Q: The target is ribonuclease VapC from Actinomycetes, with this sequence: MSPATCDTSVLVPALLSWHQHHAAARAALAGGLTVLPGHVLLETYSVLTRLPAPHRISPSDARTALASLEARPLLLPPERHVHLIGQLARVGLGGGAVYDALVAATALEHEVELLTLDRRAVRAYEVVGAAFRVVQA

The starting nanobody is: EVQLVESGGGLVQPGGSLRLSCAASGFTISKAIMSWVRQAPGKGLEWIGRIGPGGYTTYNPSLQSLVTISRDNSKNTLYLQMNSLRAEDTATYYCARRFFENGKRKAYWGQGTTVTVSS

Predicted structure:
Amino acid sequence: MSPATCDTSVLVPALLSWHQHHAAARAALAGGLTVLPGHVLLETYSVLTRLPAPHRISPSDARTALASLEARPLLLPPERHVHLIGQLARVGLGGGAVYDALVAATALEHEVELLTLDRRAVRAYEVVGAAFRVVQA
Amino acid sequence: EVQLVESGGGLVQPGGSLRLSCAASGFTISKAIMSWVRQAPGKGLEWIGRIGPGGYTTYNPSLQSLVTISRDNSKNTLYLQMNSLRAEDTATYYCARRFFENGKRKAYWGQGTTVTVSS
């Protein structure tokens, strides 16, 4: 299997055994998770530490959970950021969708397939032109 | 059926320029990662660069001042412009489409076009 990566919609459920999509997320990542976009690491940390009680994960525990993945962070080259903004402006895509586009552009730059459970991100992924697959929950 | 047909190769003098074409059919090049690769006689494959779906190009650092990748989406055609050619640029040049199928990274390759740089 070639390497794949995922967005936060897959990574969060994969880390939370009680999550309704846990099994689907774990199955999607069964081939291994060796790389992650840097934004996904940060966003996952944010989500885990903001969960409502009683599910909230301490900053320390969130760090430990993310470190245990042993996934190499992937970064988008500096000049690609300006290019990406141009891409998005041409089709009128803005607001919070820019972060979905960043995740997709990072996956595209490193030529890895992007797994997602979030159909709302698909438009951004298509605009960027990343190879992606929607996981069935 | 997917096809990639390179053309524009031939004999060129040192210091000259040449533009190669890669006509694609069976898919839309503006939605694909397209690459140029070359193989000098008796050598391994050398990656030249790529162009992504958004038009962003990335090059082999050792070649980036000598080559330009472009495309014409209306003709579904990929181009490689080469300048200041030298004998070491003698090679067969291939275009490739890279994609994922069943979780595996795959590529379609053209048959190649041969460039010979000689006096």
């Amino acid at each position: 299997m070639s390497p794949a990566t995922c967005d936060t919609s897959v990574l969060v459920p994969a880390l939370l055994s009680w999550h309704q999509h846990h099994a689907a997320a774990r199955a999607a990542l069964a081939g291994g998770l060796t790389v992650l976009p840097g934004h996904v690491l940060l966003e996952t940390y944010s989500v885990l530490t903001r969960l409502p009680a009683p599910h909230r994960i301490s900053p320390s525990d969130a760090r430990t959970a993310l470190a245990s993945l042993e996934a190499r962070p992937l970064l988008l080259p500096p000049e690609r950021h300006v290019h990406l903004i141009g891409q998005l402006a041409r089709v009128g895509l803005g607001g919070g969708a820019v972060y979905d586009a960043l995740v997709a552009a990072t996956a595209l730059e490193h030529e890895v397939e992007l797994l997602t459970l979030d159909r709302r991100a698909v438009r951004a992924y298509e605009v960027v032109g990343a190879a992606f697959r929607v996981v069935q929950a | 059926e997917v096809q990639l047909v390179e053309s524009g190769g031939g004999l060129v003098q040192p210091g000259g320029s040449l533009r190669l074409s890669c006509a694609a059919s069976g898919f839309t090049i503006s939605k694909a990662i397209m690459s140029w690769v070359r193989q000098a006689p008796g050598k391994g494959l050398e990656w030249i660069g790529r162009i992504g779906p958004g038009g962003y190009t990335t090059y082999n650092p050792s070649l980036q001042s000598l080559v330009t990748i472009s495309r014409d989406n209306s003709k579904n055609t990929l181009y490689l412009q080469m300048n200041s050619l030298r004998a070491e640029d003698t090679a067969t040049y291939y275009c490739a489409r890279r994609f994922f199928e069943n979780g595996k990274r795959k590529a379609y390759w053209g048959q190649g076009t041969t460039v010979t740089v000689s006096s």

A: All structures and binding outcomes here are predicted from modelled complexes, not measured.

Q: Numbering each chain sequentially, the first design changes T to N at position 58, in the binder's CDR2. What happens?

A: The modelled interaction gets weaker, so the starting nanobody remains the parent sequence. T58 only grazes target E109, and with asparagine there is no reliable binding pose. So light a contact does little to explain the loss.

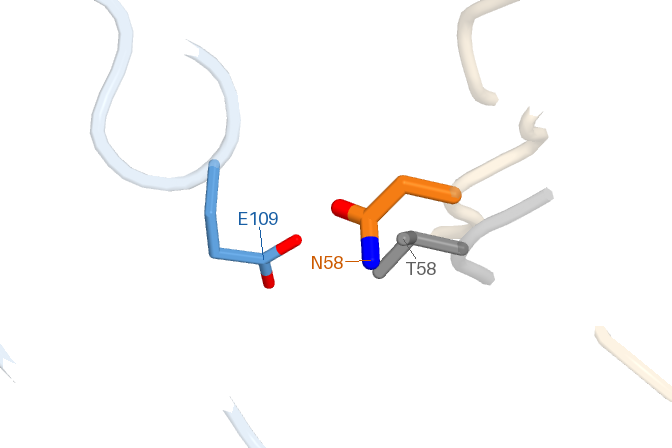
T to N at position 58, with the old side chain in gray, the new one in orange and target E109 in blue. These views use one predicted model apiece and draw its polar contacts as dashes; the discussion ignores those that don't recur across predictions.

Q: What about R to V at position 98, in CDR3?

A: This is predicted to be strongly deleterious, and the parent sequence stays as it is. R98 forms a salt bridge with target E111, while the valine design has no dependable placement. Valine is short and uncharged, so the result suggests that this parent relies on the charge pair.

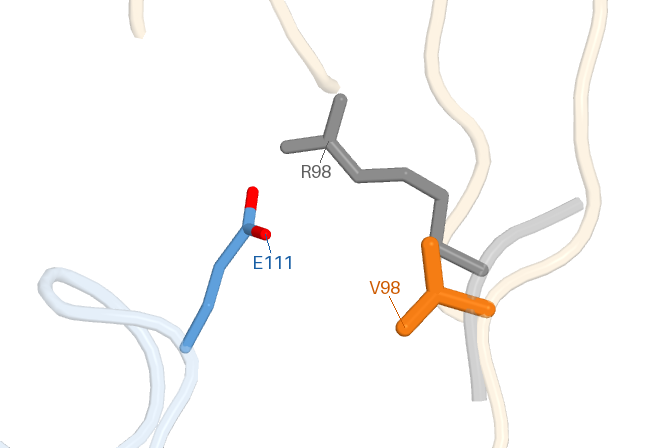
R to V at position 98, beside target E111.

Q: How does A to V at position 107, also in CDR3, fare?

A: The modelled interaction gets stronger, and this design becomes the parent sequence. Neither alanine nor valine keeps a consistent contact with the target. Elsewhere, however, binder R98 now packs against target E111, and binder R105 against target P3. The effect may be indirect, with the larger, branched side chain helping to position the loop.

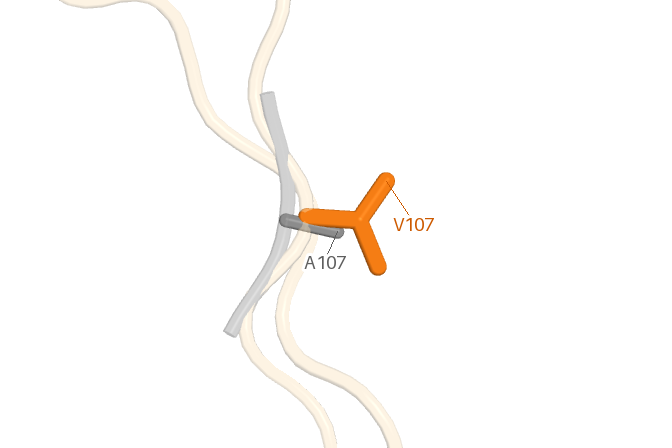
A to V at position 107, with no target residue near enough to be drawn.

Q: What does P to F at position 53, in CDR2, do?

A: It makes the modelled interaction much weaker, so proline stays. P53 rests against target L108 and G129, and the phenylalanine design finds no convincing pose. Because the target's glycine has no side chain, a compact proline can approach its backbone closely. A large aromatic ring may not fit there, and the change also removes proline's restraint on the loop.

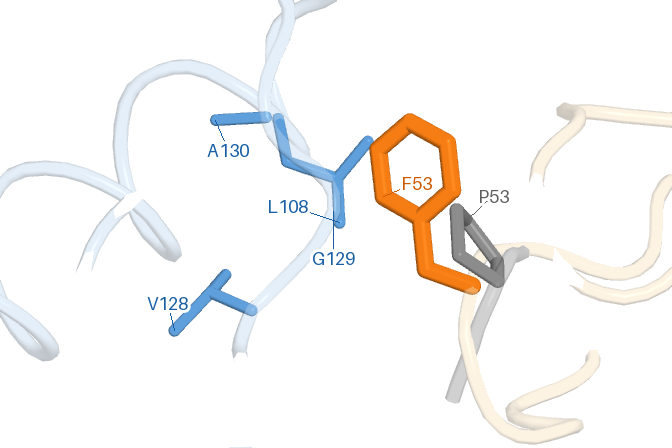
P to F at position 53, laid onto the parent's pose, with target L108, V128, G129 and A130.

Q: And R to L at position 105, in CDR3?

A: The prediction is strongly deleterious, and the change is dropped. R105 hydrogen-bonds through its own backbone to target S2, lies against target P3 and hydrogen-bonds to the backbone of target E111. With leucine, the binder cannot be placed reliably. Leucine offers nonpolar surface but no side-chain hydrogen bonds, so arginine's reach and polar tip probably matter.

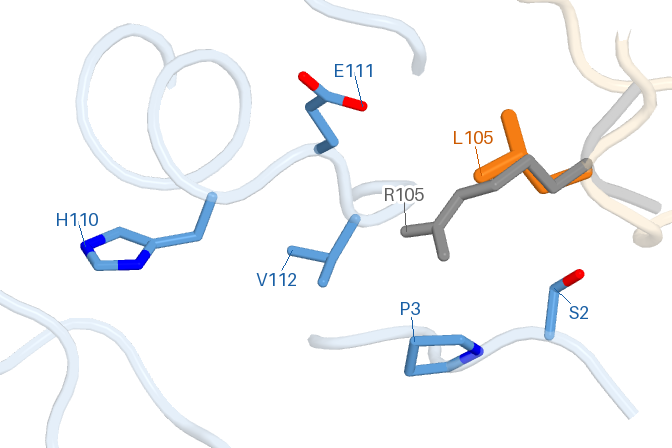
R to L at position 105, among target S2, P3, H110, E111 and V112.

Q: What comes of G to Y at position 54, in CDR2?

A: The modelled interaction becomes far weaker, and glycine is retained. The backbone of G54 hydrogen-bonds to target H83, whereas the tyrosine design has no well-defined pose. Glycine permits tight turns and close backbone approach, and a bulky side chain could interfere with either.

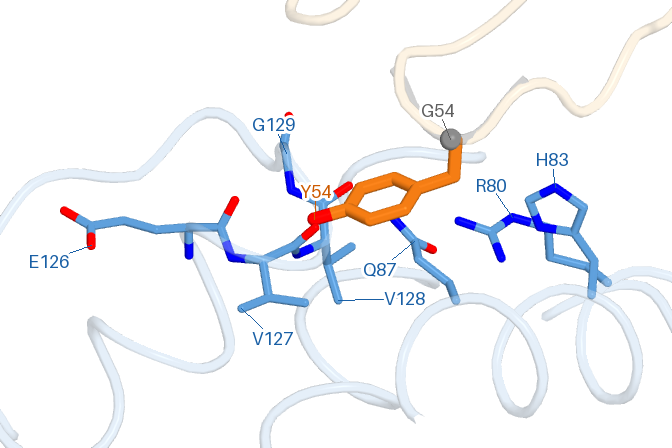
G to Y at position 54, laid onto the parent's pose, with target R80, H83, Q87 and E126 through G129.

Q: How about R to N at position 50, in CDR2?

A: That change is predicted to be highly deleterious and is not kept. R50 forms salt bridges with target E109 and E111, hydrogen-bonds to the backbone of E109 and packs against E111. No trustworthy pose emerges with asparagine. It can make hydrogen bonds, but it is neutral and probably too short to span this acidic patch.

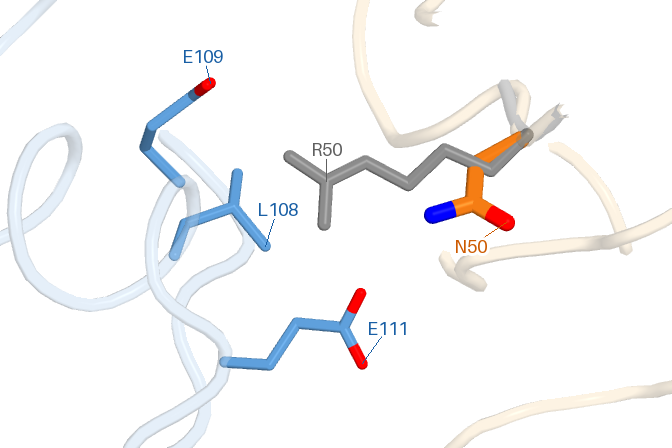
R to N at position 50, laid onto the parent's pose, with target L108, E109 and E111.

Q: In CDR1, what is the effect of I to A at position 33?

A: A much weaker modelled interaction, which leaves the parent sequence unchanged. I33 sits against target L108 and E111, and the alanine design's placement is uncertain. Isoleucine can cover both a leucine and the nonpolar stem of a glutamate, which alanine's methyl group is likely too small to do.

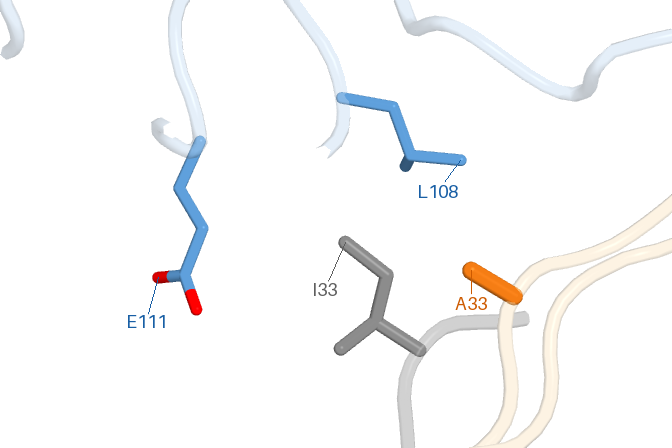
I to A at position 33, next to target L108 and E111.

Q: What happens with G to Y at position 55, in CDR2?

A: Tyrosine is predicted to be strongly deleterious, so glycine remains. G55 just brushes target H83, and the changed binder has no clear pose. That faint contact does not account for so large a loss. The loop may need glycine's small size or backbone freedom.

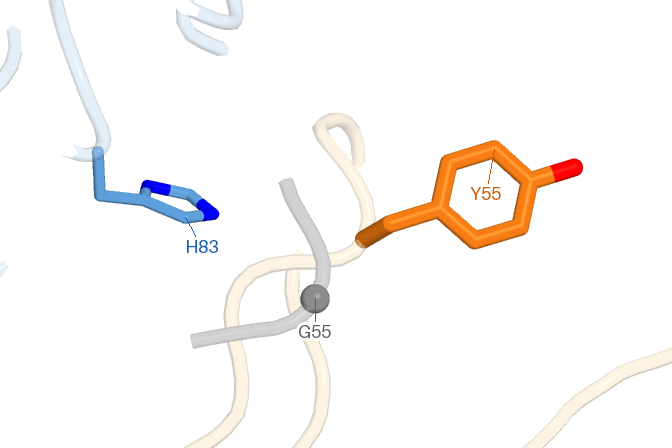
G to Y at position 55, near target H83.

Q: And G to L at position 52, in the same loop?

A: Leucine is predicted to be beneficial, and it joins V107 in the parent sequence. G52 has no lasting contact with the target, but L52 packs against target L108. Binder I33 and P53 already meet that residue, so the new side chain plausibly extends a small hydrophobic cluster around it.

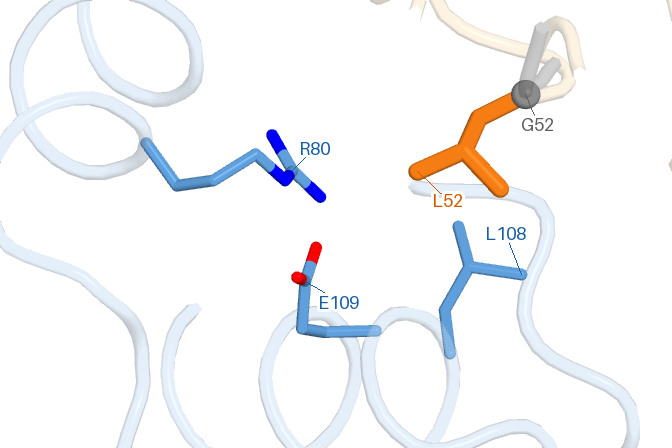
G to L at position 52, with target R80, L108 and E109.

Q: On this parent sequence, what does R to V at position 98 do?

A: This time the modelled interaction gets stronger, and V98 is carried forward. The salt bridge from R98 to target E111 gives way to a glancing contact from valine. Elsewhere, the backbone of binder G103 gains a hydrogen bond to target E113, while binder R105 loses its hydrogen bond to the backbone of E111.

The same change is predicted to be strongly deleterious in the starting nanobody, which lacks L52 and V107. One or both of these may support the interface enough for CDR3 to give up the salt bridge and settle differently, though the designs do not separate their roles. A change's value can depend on the sequence around it.

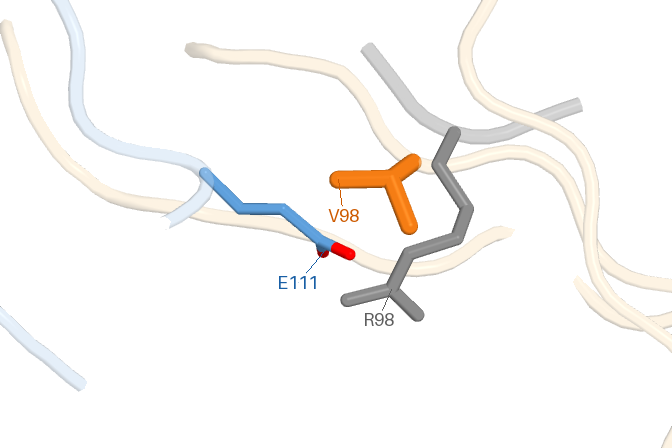
R to V at position 98, shown with target E111.

Q: How does Y to L at position 56, in CDR2, turn out?

A: The modelled interaction is far weaker, so tyrosine keeps its place. Y56 lies against target R80 and H83, while L56 reaches only H83. A broad aromatic ring suits the flat groups of arginine and histidine, and leucine probably covers too little of this helix surface.

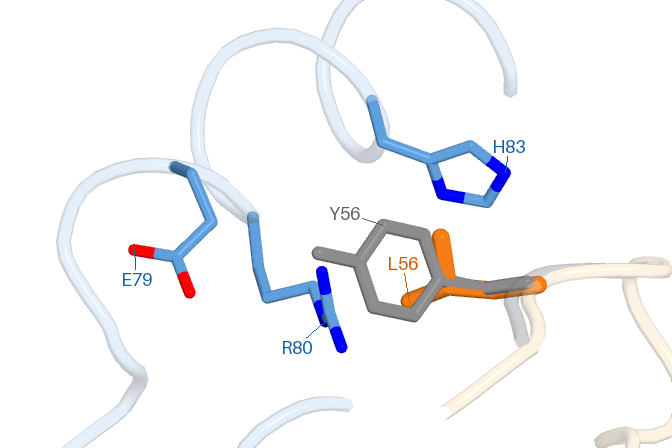
Y to L at position 56, alongside target E79, R80 and H83.

Q: What about R to Y at position 50?

A: It is predicted to be very deleterious, and the parent sequence stands. R50 still makes salt bridges to target E109 and E111 and a hydrogen bond to the backbone of E109. The tyrosine design yields no reliable pose. Neither a small nor a large neutral polar residue substitutes here, which points to a need for arginine's positive charge and flexible reach.

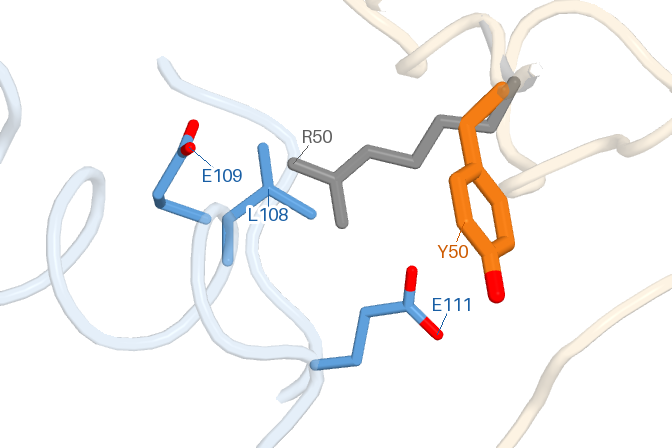
R to Y at position 50, laid onto the parent's pose, with target L108, E109 and E111.

Q: What follows from P to I at position 53?

A: The modelled interaction gets much weaker, and the change is set aside. Proline fits against target L108 and G129, but with isoleucine the binder's position is unresolved. Together with the phenylalanine result, this suggests that hydrophobicity is not enough, and that proline's compact shape or constrained backbone is what counts.

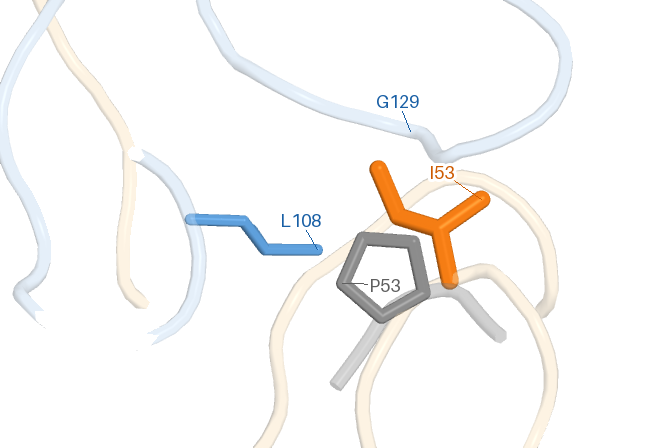
P to I at position 53, beside target L108 and G129.

Q: How does G to W at position 103, in CDR3, fare?

A: The change is predicted to be strongly deleterious, so G103 stays. Its backbone hydrogen bond to target E113 disappears, and tryptophan instead packs against target A4, A28, L115 and R133. The added packing apparently does not make up for the lost bond, or for any distortion needed to accommodate the ring.

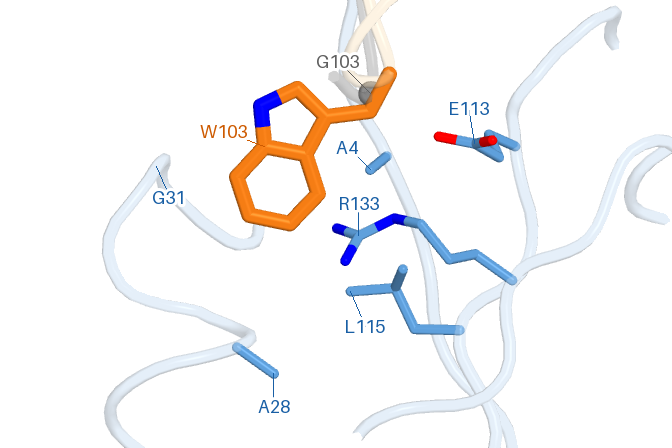
G to W at position 103, with target A4, A28, G31, E113, L115 and R133.

Q: And R to N at position 105?

A: Asparagine leaves the modelled interaction far weaker and is not adopted. In this parent, R105 packs against target E111 and forms a salt bridge with it, while the asparagine design has no convincing placement. R105's contacts differ between parents, but both leucine and asparagine are shorter and uncharged, so length and a positive tip seem the likely requirements.

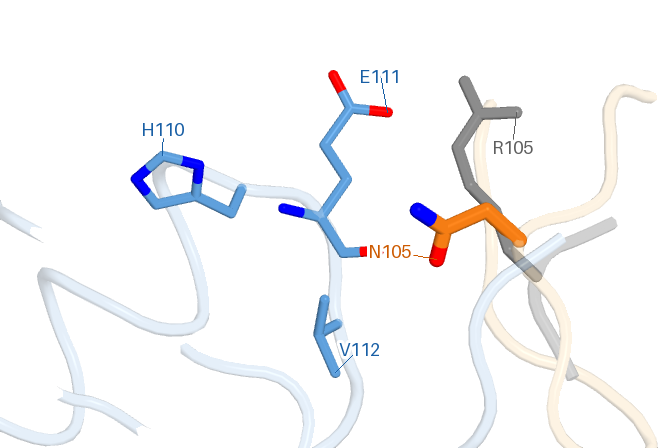
R to N at position 105, laid onto the parent's pose, with target H110, E111 and V112.

Q: Which design is best overall?

A: It is the one combining A to V at position 107, G to L at position 52 and R to V at position 98. Its modelled interaction is much stronger than the starting nanobody's, and its interface is predicted with confidence.

Its sequence is: EVQLVESGGGLVQPGGSLRLSCAASGFTISKAIMSWVRQAPGKGLEWIGRILPGGYTTYNPSLQSLVTISRDNSKNTLYLQMNSLRAEDTATYYCARVFFENGKRKVYWGQGTTVTVSS

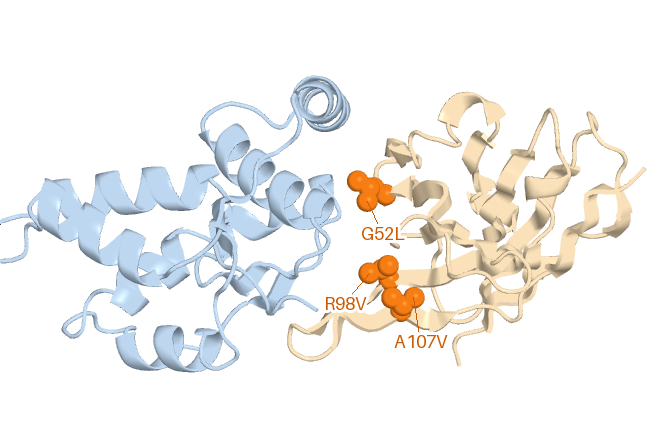
The whole final complex, with the target in pale blue, the binder in pale orange and the side chains that differ from the start as orange spheres.

Q: What does this target want from a binder?

A: The predictions favor long, positively charged side chains next to a snug hydrophobic cluster. Binder R50 pairs with target E109 and E111, and binder R105 also pairs with E111. Binder I33, L52 and P53 gather around target L108, with sizeable aliphatic residues preferred at 33 and 52 and proline at 53.

Aromatic rings extend the interface. Binder Y56 covers target R80 and H83, and binder F100 lies against target E111, V112, E113 and A131, although no design tests a replacement for it. Valine is favored at binder position 107, probably indirectly, and at 98 when L52 and V107 are present.

The predictions argue against neutral replacements at binder positions 50 and 105, smaller side chains at 33 and 56, and giving up the proline at 53. They also favor glycine over bulky aromatics at 54, 55 and 103, where close approach or backbone freedom seems to matter more than added surface.